Scientist: The target is a GIY-YIG domain-containing protein.

Its sequence is: MSSANDQHNYTYILRCADGTFYCGWTNDLEKRLAAHNAGTASKYTAPRRPVELVYTEHFATKQEAMSREYRIKQLSRQQKIELIDRGKA

The starting minibinder is: NLEIRGNDDPADVAELRALRRRKRRVARVLARYFRRLMALSPHLEHRVLRRQYDETIEKFKDVAEKLARVDDAIERVERRMRRRRANQ

Folding the sequences together gives this model.
Amino acid sequence: MSSANDQHNYTYILRCADGTFYCGWTNDLEKRLAAHNAGTASKYTAPRRPVELVYTEHFATKQEAMSREYRIKQLSRQQKIELIDRGKA
Amino acid sequence: NLEIRGNDDPADVAELRALRRRKRRVARVLARYFRRLMALSPHLEHRVLRRQYDETIEKFKDVAEKLARVDDAIERVERRMRRRRANQ
Repeated sequence: MSSANDQHNYTYILRCADGTFYCGWTNDLEKRLAAHNAGTASKYTAPRRPVELVYTEHFATKQEAMSREYRIKQLSRQQKIELIDRGKA
Repeated sequence: NLEIRGNDDPADVAELRALRRRKRRVARVLARYFRRLMALSPHLEHRVLRRQYDETIEKFKDVAEKLARVDDAIERVERRMRRRRANQ
């Protein structure tokens, strides 16, 4: 049951309509992005819709994706911009 | 991080220092919830532990949003300080 979901673990960054960034993790990027834009995923993103997915990083385990989200949440805005730019390469 | 200078406006300096202290406190709370989530995450088949995990997730999200608001406030103060320096 749980092993299939462990193969699809993502850390992601959204750009909100006000230009701020939101970081999260999920096992289903499409479902999570849709929930954010429906206003049902986060108190932060709901009033800042629409949101755009600007960074993803894939991991083998949930724990890795959660750990990465935690580290990204500690970054400054400029550091997040640098991370997003590097991810485009 | 903007380096504080001796000729910066004292009110700006006080505000920035207070916000940076708040950021450190909020970050420590976030770290505690994160560690709890990591400890619970291998055991979610147990109903009581899954319930604790779900509760902890909501608290983690709330603190993460608070951290984002504190960062926004720091950025606004730093921007104001840079503008004042440029006008000298």

Colleague: All the structures and outcomes here are computed predictions, with no measurements behind them.

Scientist: The first variant changes binder Phe34 to Met. In helix 1, the phenylalanine lies against the target's Met66, Ser67 and Tyr70. What happens?

Colleague: It scores far below the starting design, which remains the working design. The binder can no longer be placed on the target with confidence. Methionine is also hydrophobic, but a flexible chain probably cannot replace a broad, rigid ring spanning this stretch of target helix.

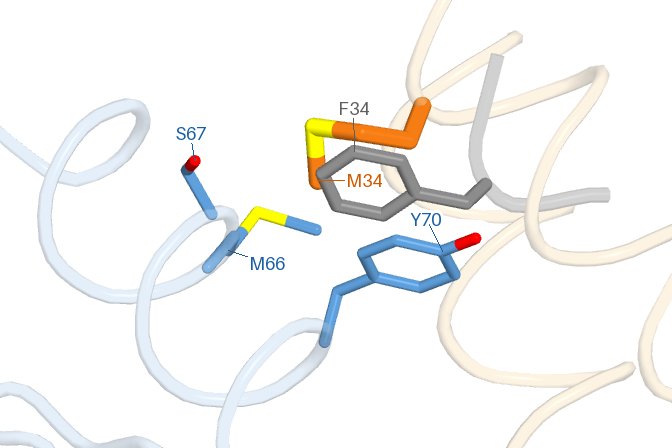
Binder Phe34 to Met, with the old side chain in gray, the new one in orange, and target Met66, Ser67 and Tyr70 in blue. Dashes in these pictures mark polar contacts in a single prediction; a bond that most other predictions lack is treated as absent in the text.

Scientist: What about Ile57 to Tyr, in the binder's helix 2? The isoleucine has no consistent contact with the target.

Colleague: That mutation is expected to enhance affinity greatly, and it enters the working design. Tyr57 rests against the target's Glu69 and hydrogen-bonds to it, while binder Leu67 gains contact with target Gln74. The longer side chain likely bridges a gap, bringing a hydroxyl within reach of the carboxylate.

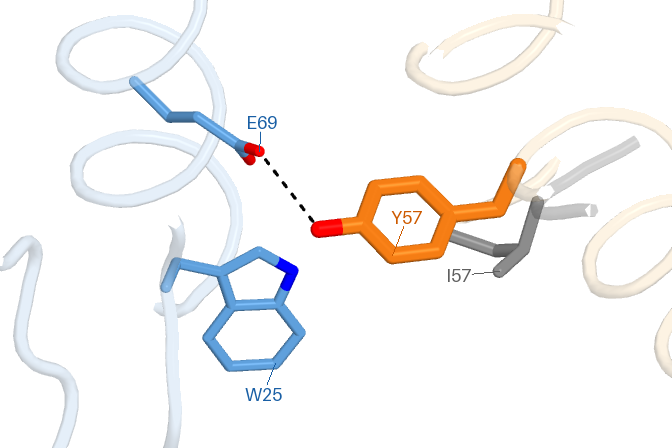
Binder Ile57 to Tyr, with target Trp25 and Glu69.

Scientist: Binder Ser41, in helix 1, has a backbone hydrogen bond with target Lys62, bonds to Gln63 and touches Met66. How does Ser41 to Gln fare?

Colleague: It scores below the working design, so serine stays. Glutamine leans on target Gln63, but the hydrogen bonds and the Met66 contact disappear. A short polar residue seems to suit the close spacing here.

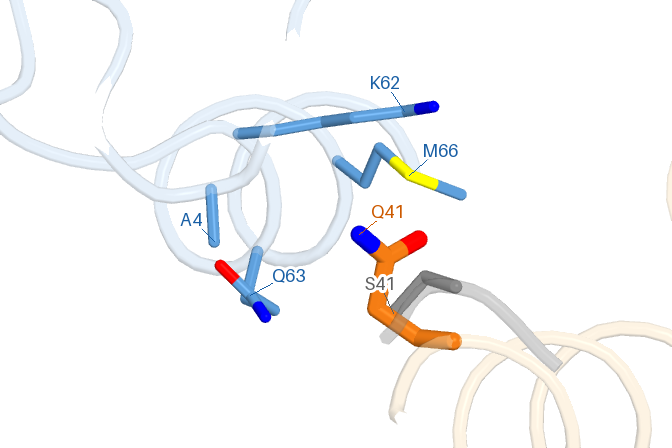
Binder Ser41 to Gln, with target Lys62, Gln63 and Met66.

Scientist: In helix 2, binder Phe60 sits against target Tyr70 and Lys73. Suppose we change Phe60 to Trp?

Colleague: This is expected to reduce affinity. Tryptophan keeps those neighbors and adds target Glu69, but binder Ser41 loses its hydrogen bond to target Gln63, and binder Asp62 its salt bridge to target Lys43. The larger ring may nudge the binder enough to cost more elsewhere than it gains locally.

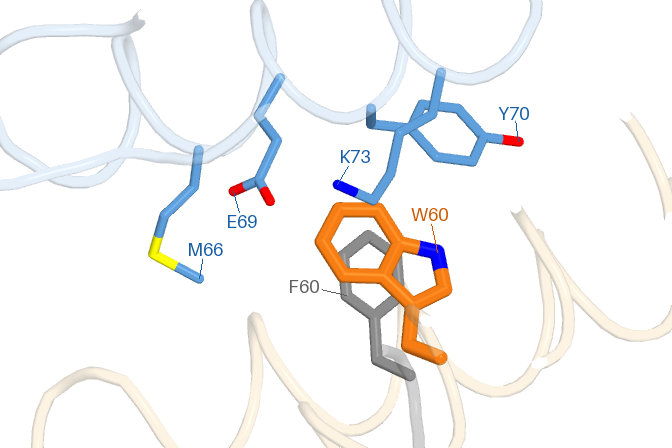
Binder Phe60 to Trp, among target Met66, Glu69, Tyr70 and Lys73.

Scientist: Further along helix 2, binder Glu65 touches Tyr44 in a target loop. What does Glu65 to His do?

Colleague: The variant scores far above the working design and replaces it, so His65 joins Tyr57. Histidine touches the same target Tyr44, so the contacts alone do not explain the gain. Perhaps its ring suits an aromatic neighbor better, or it is easier to shield from water than a charged carboxylate.

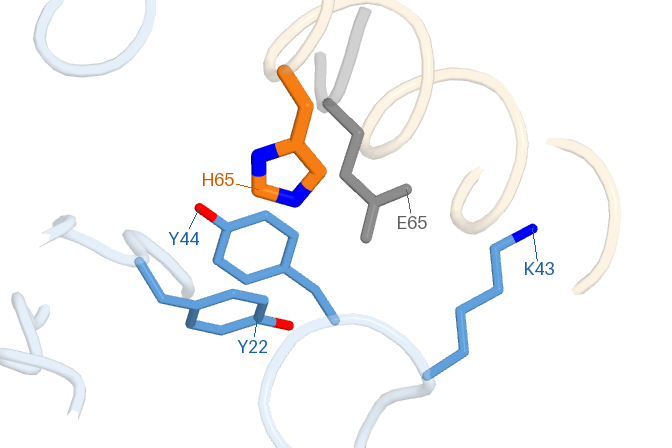
Binder Glu65 to His, with target Tyr22, Lys43 and Tyr44.

Scientist: Leu44, in the binder's loop, only grazes target Lys62. How about Leu44 to Lys?

Colleague: It scores below the working design and is set aside. The contact with target Lys62 stays marginal. Placing a positive charge near another could be the cost, since repulsion does not require close packing.

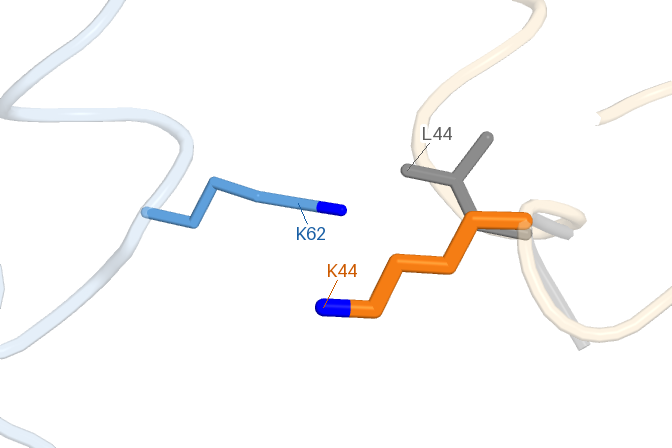
Binder Leu44 to Lys, near target Lys62.

Scientist: Binder Ala31, in helix 1, just brushes target Tyr70. What follows from Ala31 to Val?

Colleague: Valine is expected to reduce affinity sharply. It makes fuller contact with Tyr70, but the binder shifts, separating its Phe34 from target Met66 and its Lys61 from target Tyr22. Valine branches right beside the backbone, which may crowd this spot and is generally less favorable in a helix.

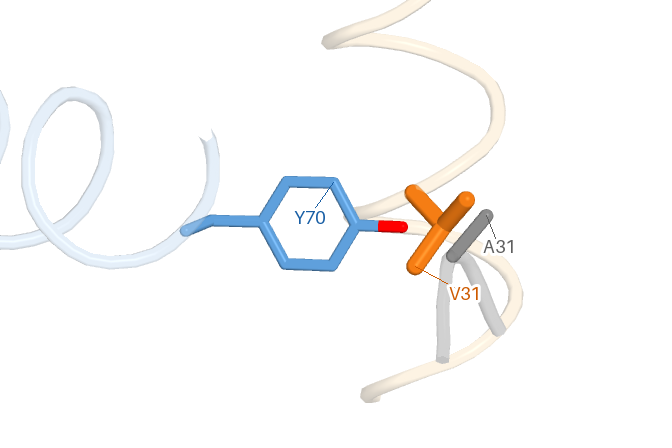
Binder Ala31 to Val, beside target Tyr70.

Scientist: And Ala64 to Gly, in the binder's helix 2? That alanine lies against target Lys73.

Colleague: This one scores below the working design. Glycine makes no lasting contact with the target. Removing the methyl group probably sacrifices a small packing surface and may also loosen the helix.

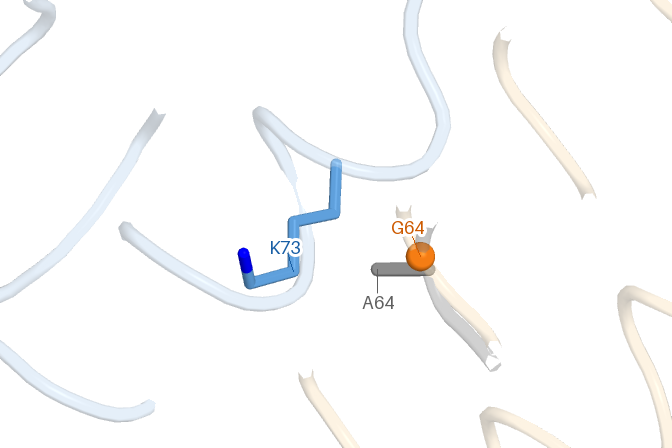
Binder Ala64 to Gly, beside target Lys73.

Scientist: Back at binder Leu44, with its faint contact to target Lys62, what about Leu44 to Ser?

Colleague: Predicted affinity is essentially unchanged, and the working design keeps leucine. Serine also only skims Lys62. A large hydrophobic side chain thus seems unnecessary here, which supports charge as the trouble with lysine.

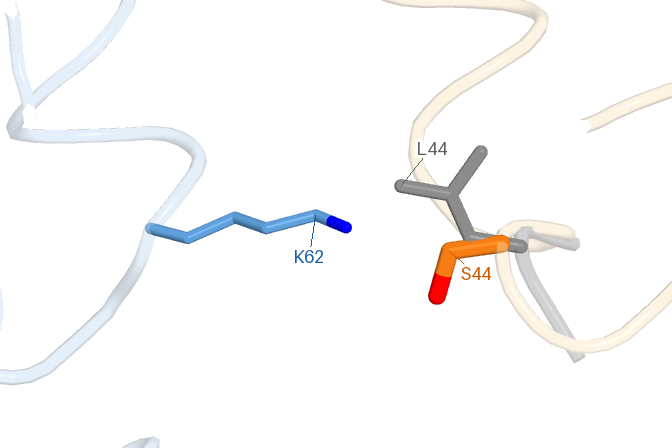
Binder Leu44 to Ser, near target Lys62.

Scientist: Take binder Ala31 again, lightly touching target Tyr70. How does Ala31 to Met compare?

Colleague: It scores about level with the working design, so alanine stays. Methionine settles against Tyr70, while binder Phe34 loses contact with target Met66. Valine loses that contact too, so neither that loss nor size alone accounts for its result. An unbranched chain can presumably bend away where valine cannot.

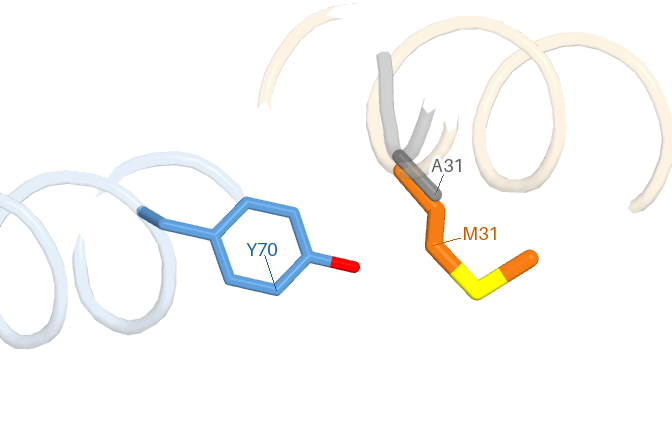
Binder Ala31 to Met, beside target Tyr70.

Scientist: Its neighbor in helix 1, binder Leu30, rests on target Tyr70. What happens with Leu30 to Lys?

Colleague: The variant falls far below the working design, and no reliable bound arrangement emerges. The likely problem is replacing a hydrophobic contact with a positive charge, on a part of the target that already carries Lys73.

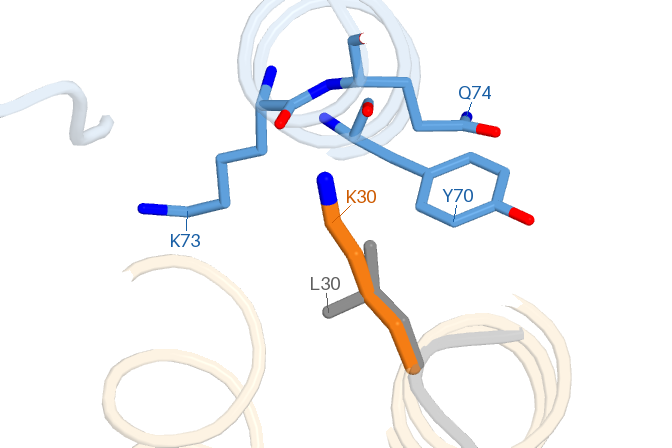
Binder Leu30 to Lys, overlaid on the earlier design's pose, with target Tyr70, Lys73 and Gln74.

Scientist: Pro42, in the binder's loop, scarcely reaches target Gln63. What does Pro42 to Gly give?

Colleague: No real change in affinity is expected, and proline is retained. Glycine has no persistent target contact, suggesting that neither proline's rigidity nor its light touch contributes much.

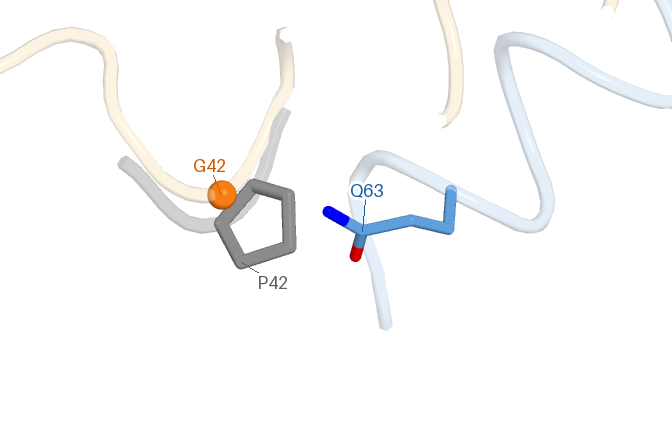
Binder Pro42 to Gly, near target Gln63.

Scientist: Binder Tyr57 lies against target Glu69 and hydrogen-bonds to it. What about Tyr57 to Val?

Colleague: That is expected to reduce affinity greatly, so tyrosine stays. Valine has no steady hold on the target, and binder Lys61 loses contact with target Tyr22. Like the original isoleucine, valine appears too short, and it has no polar group to offer Glu69.

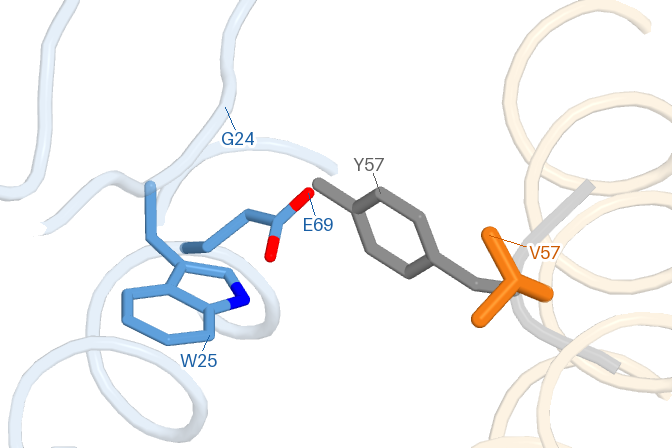
Binder Tyr57 to Val, with target Gly24, Trp25 and Glu69.

Scientist: Binder Tyr53, also in helix 2, contacts target Met66. How does Tyr53 to Phe do?

Colleague: It scores on a par with the working design and is not carried forward. Phenylalanine lies against target Trp25 as well as Met66. At this position the ring seems to do the work, and the hydroxyl looks dispensable.

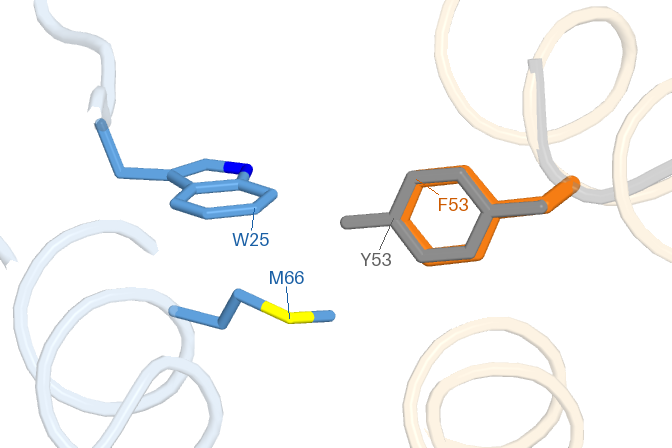
Binder Tyr53 to Phe, with target Trp25 and Met66.

Scientist: Returning to binder Pro42, at the fringe of target Gln63, what comes of Pro42 to Asp?

Colleague: Expected affinity stays about the same, and proline remains. Aspartate does form a hydrogen bond to Gln63. At the edge of an interface, such a bond may merely replace one with water, giving little net benefit.

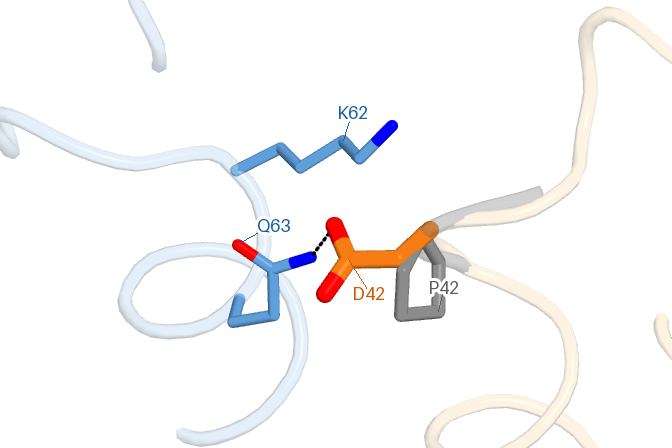
Binder Pro42 to Asp, near target Lys62 and Gln63.

Scientist: What about Ala64 to Gln, where the binder's methyl group meets target Lys73?

Colleague: Glutamine scores far below the working design. It still touches Lys73, so the contacts offer no clear explanation. Taken with the glycine variant, this suggests a space that accommodates a methyl group but not a long polar side chain.

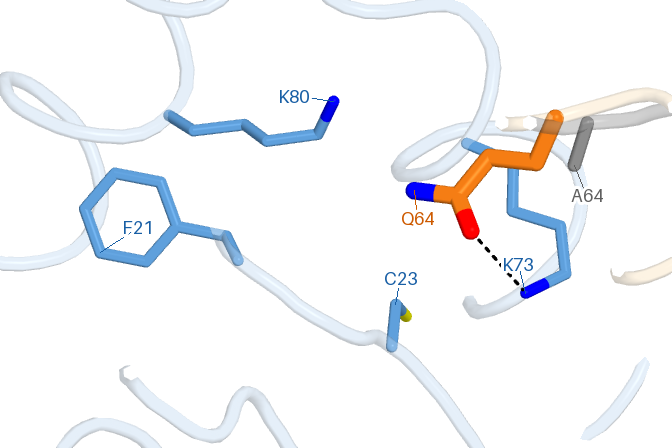
Binder Ala64 to Gln, with target Phe21, Cys23, Lys73 and Lys80.

Scientist: In helix 2, binder Lys61 leans on target Tyr22. What is the effect of Lys61 to Gln?

Colleague: It is expected to enhance affinity, and Gln61 joins Tyr57 and His65 in the working design. Glutamine still leans on Tyr22 and hydrogen-bonds to the target's Tyr22, Glu69 and Lys73 and the backbone of Cys23. Binder Asp62 loses its salt bridge to target Lys43, but the new network apparently outweighs that. An amide both donates and accepts hydrogen bonds, which probably suits this site of mixed charges better than lysine does.

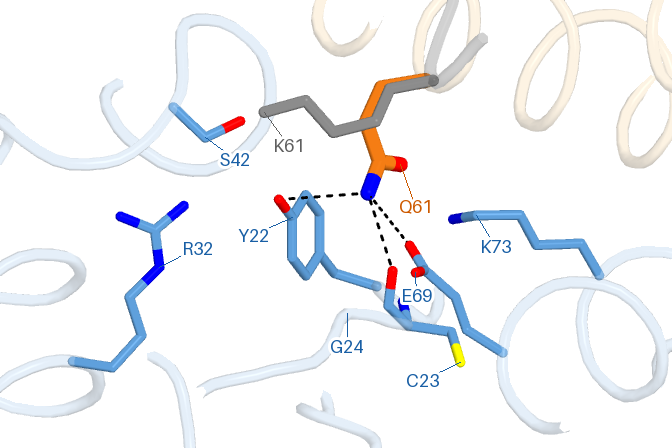
Binder Lys61 to Gln, with target residues including Tyr22, Cys23, Glu69 and Lys73.

Scientist: With binder Gln61 bonded to target Tyr22, Cys23, Glu69 and Lys73, how does Gln61 to Asn fare?

Colleague: The two score about alike, and glutamine is kept. Asparagine retains the packing against Tyr22 and the bonds to Tyr22 and Lys73, but not those to Glu69 or the Cys23 backbone. The interactions that both amides share may be the ones that matter most.

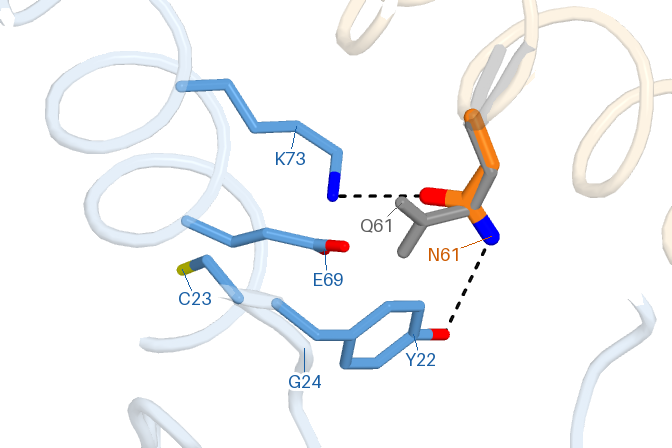
Binder Gln61 to Asn, with target Tyr22, Cys23, Gly24, Glu69 and Lys73.

Scientist: And Leu30 to Met, where the binder's leucine meets target Tyr70?

Colleague: Predicted affinity hardly moves, so leucine stays. Methionine keeps the Tyr70 contact and also reaches target Lys73. Set beside the lysine variant, this suggests that the position needs hydrophobic character more than one exact shape.

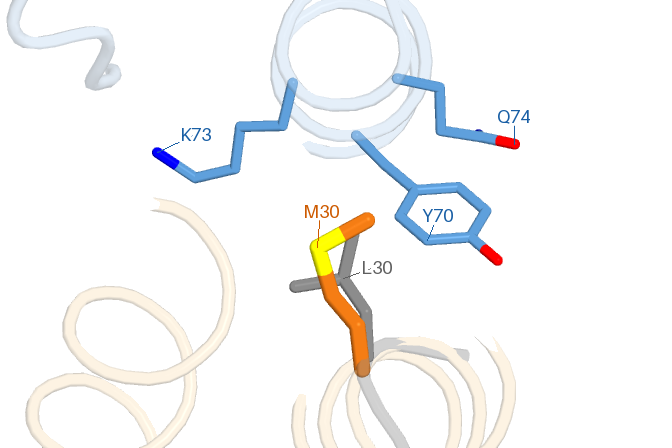
Binder Leu30 to Met, with target Tyr70, Lys73 and Gln74.

Scientist: Which design comes out best overall?

Colleague: The one combining Ile57 to Tyr, Glu65 to His and Lys61 to Gln. It scores far above the start, and its interface is predicted with confidence.

Its sequence is: NLEIRGNDDPADVAELRALRRRKRRVARVLARYFRRLMALSPHLEHRVLRRQYDETYEKFQDVAHKLARVDDAIERVERRMRRRRANQ

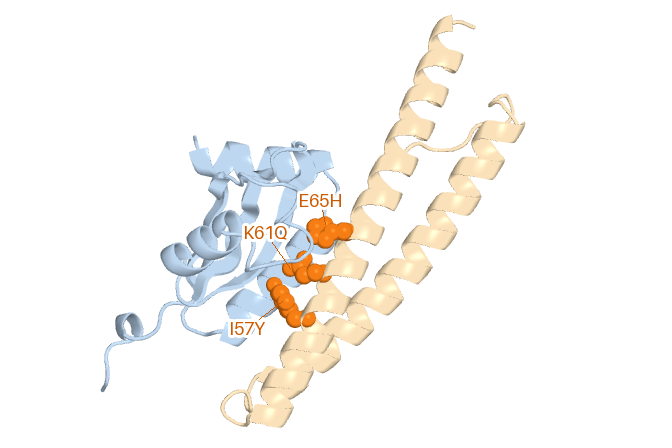
The whole final complex, with the target in pale blue, the binder in pale orange, and the side chains that differ from the start as orange spheres.

Scientist: So what does this target want from a binder?

Colleague: The predictions favor hydrophobic cover for the target helix bearing Met66, Tyr70 and Lys73. On the binder, that means phenylalanine at 34 and 60, leucine or methionine at 30, and tyrosine or phenylalanine at 53. Beside that patch they favor well-placed polar groups: Tyr57 reaching target Glu69, an amide at 61 linking target Tyr22 and Lys73, His65 against target Tyr22 and Tyr44, and a compact Ser41 bonding to target Lys62 and Gln63. Alanine is the best of the residues tried at binder position 64, while loop position 42 is tolerant.

In the binder, they argue against lysine at 30 or 44, valine at 31, losing the ring at 34 or 57, glycine at 64, and added bulk at 41, 60 or 64. An extra contact is not enough by itself, and seems to help only when the rest of the interface can accommodate it.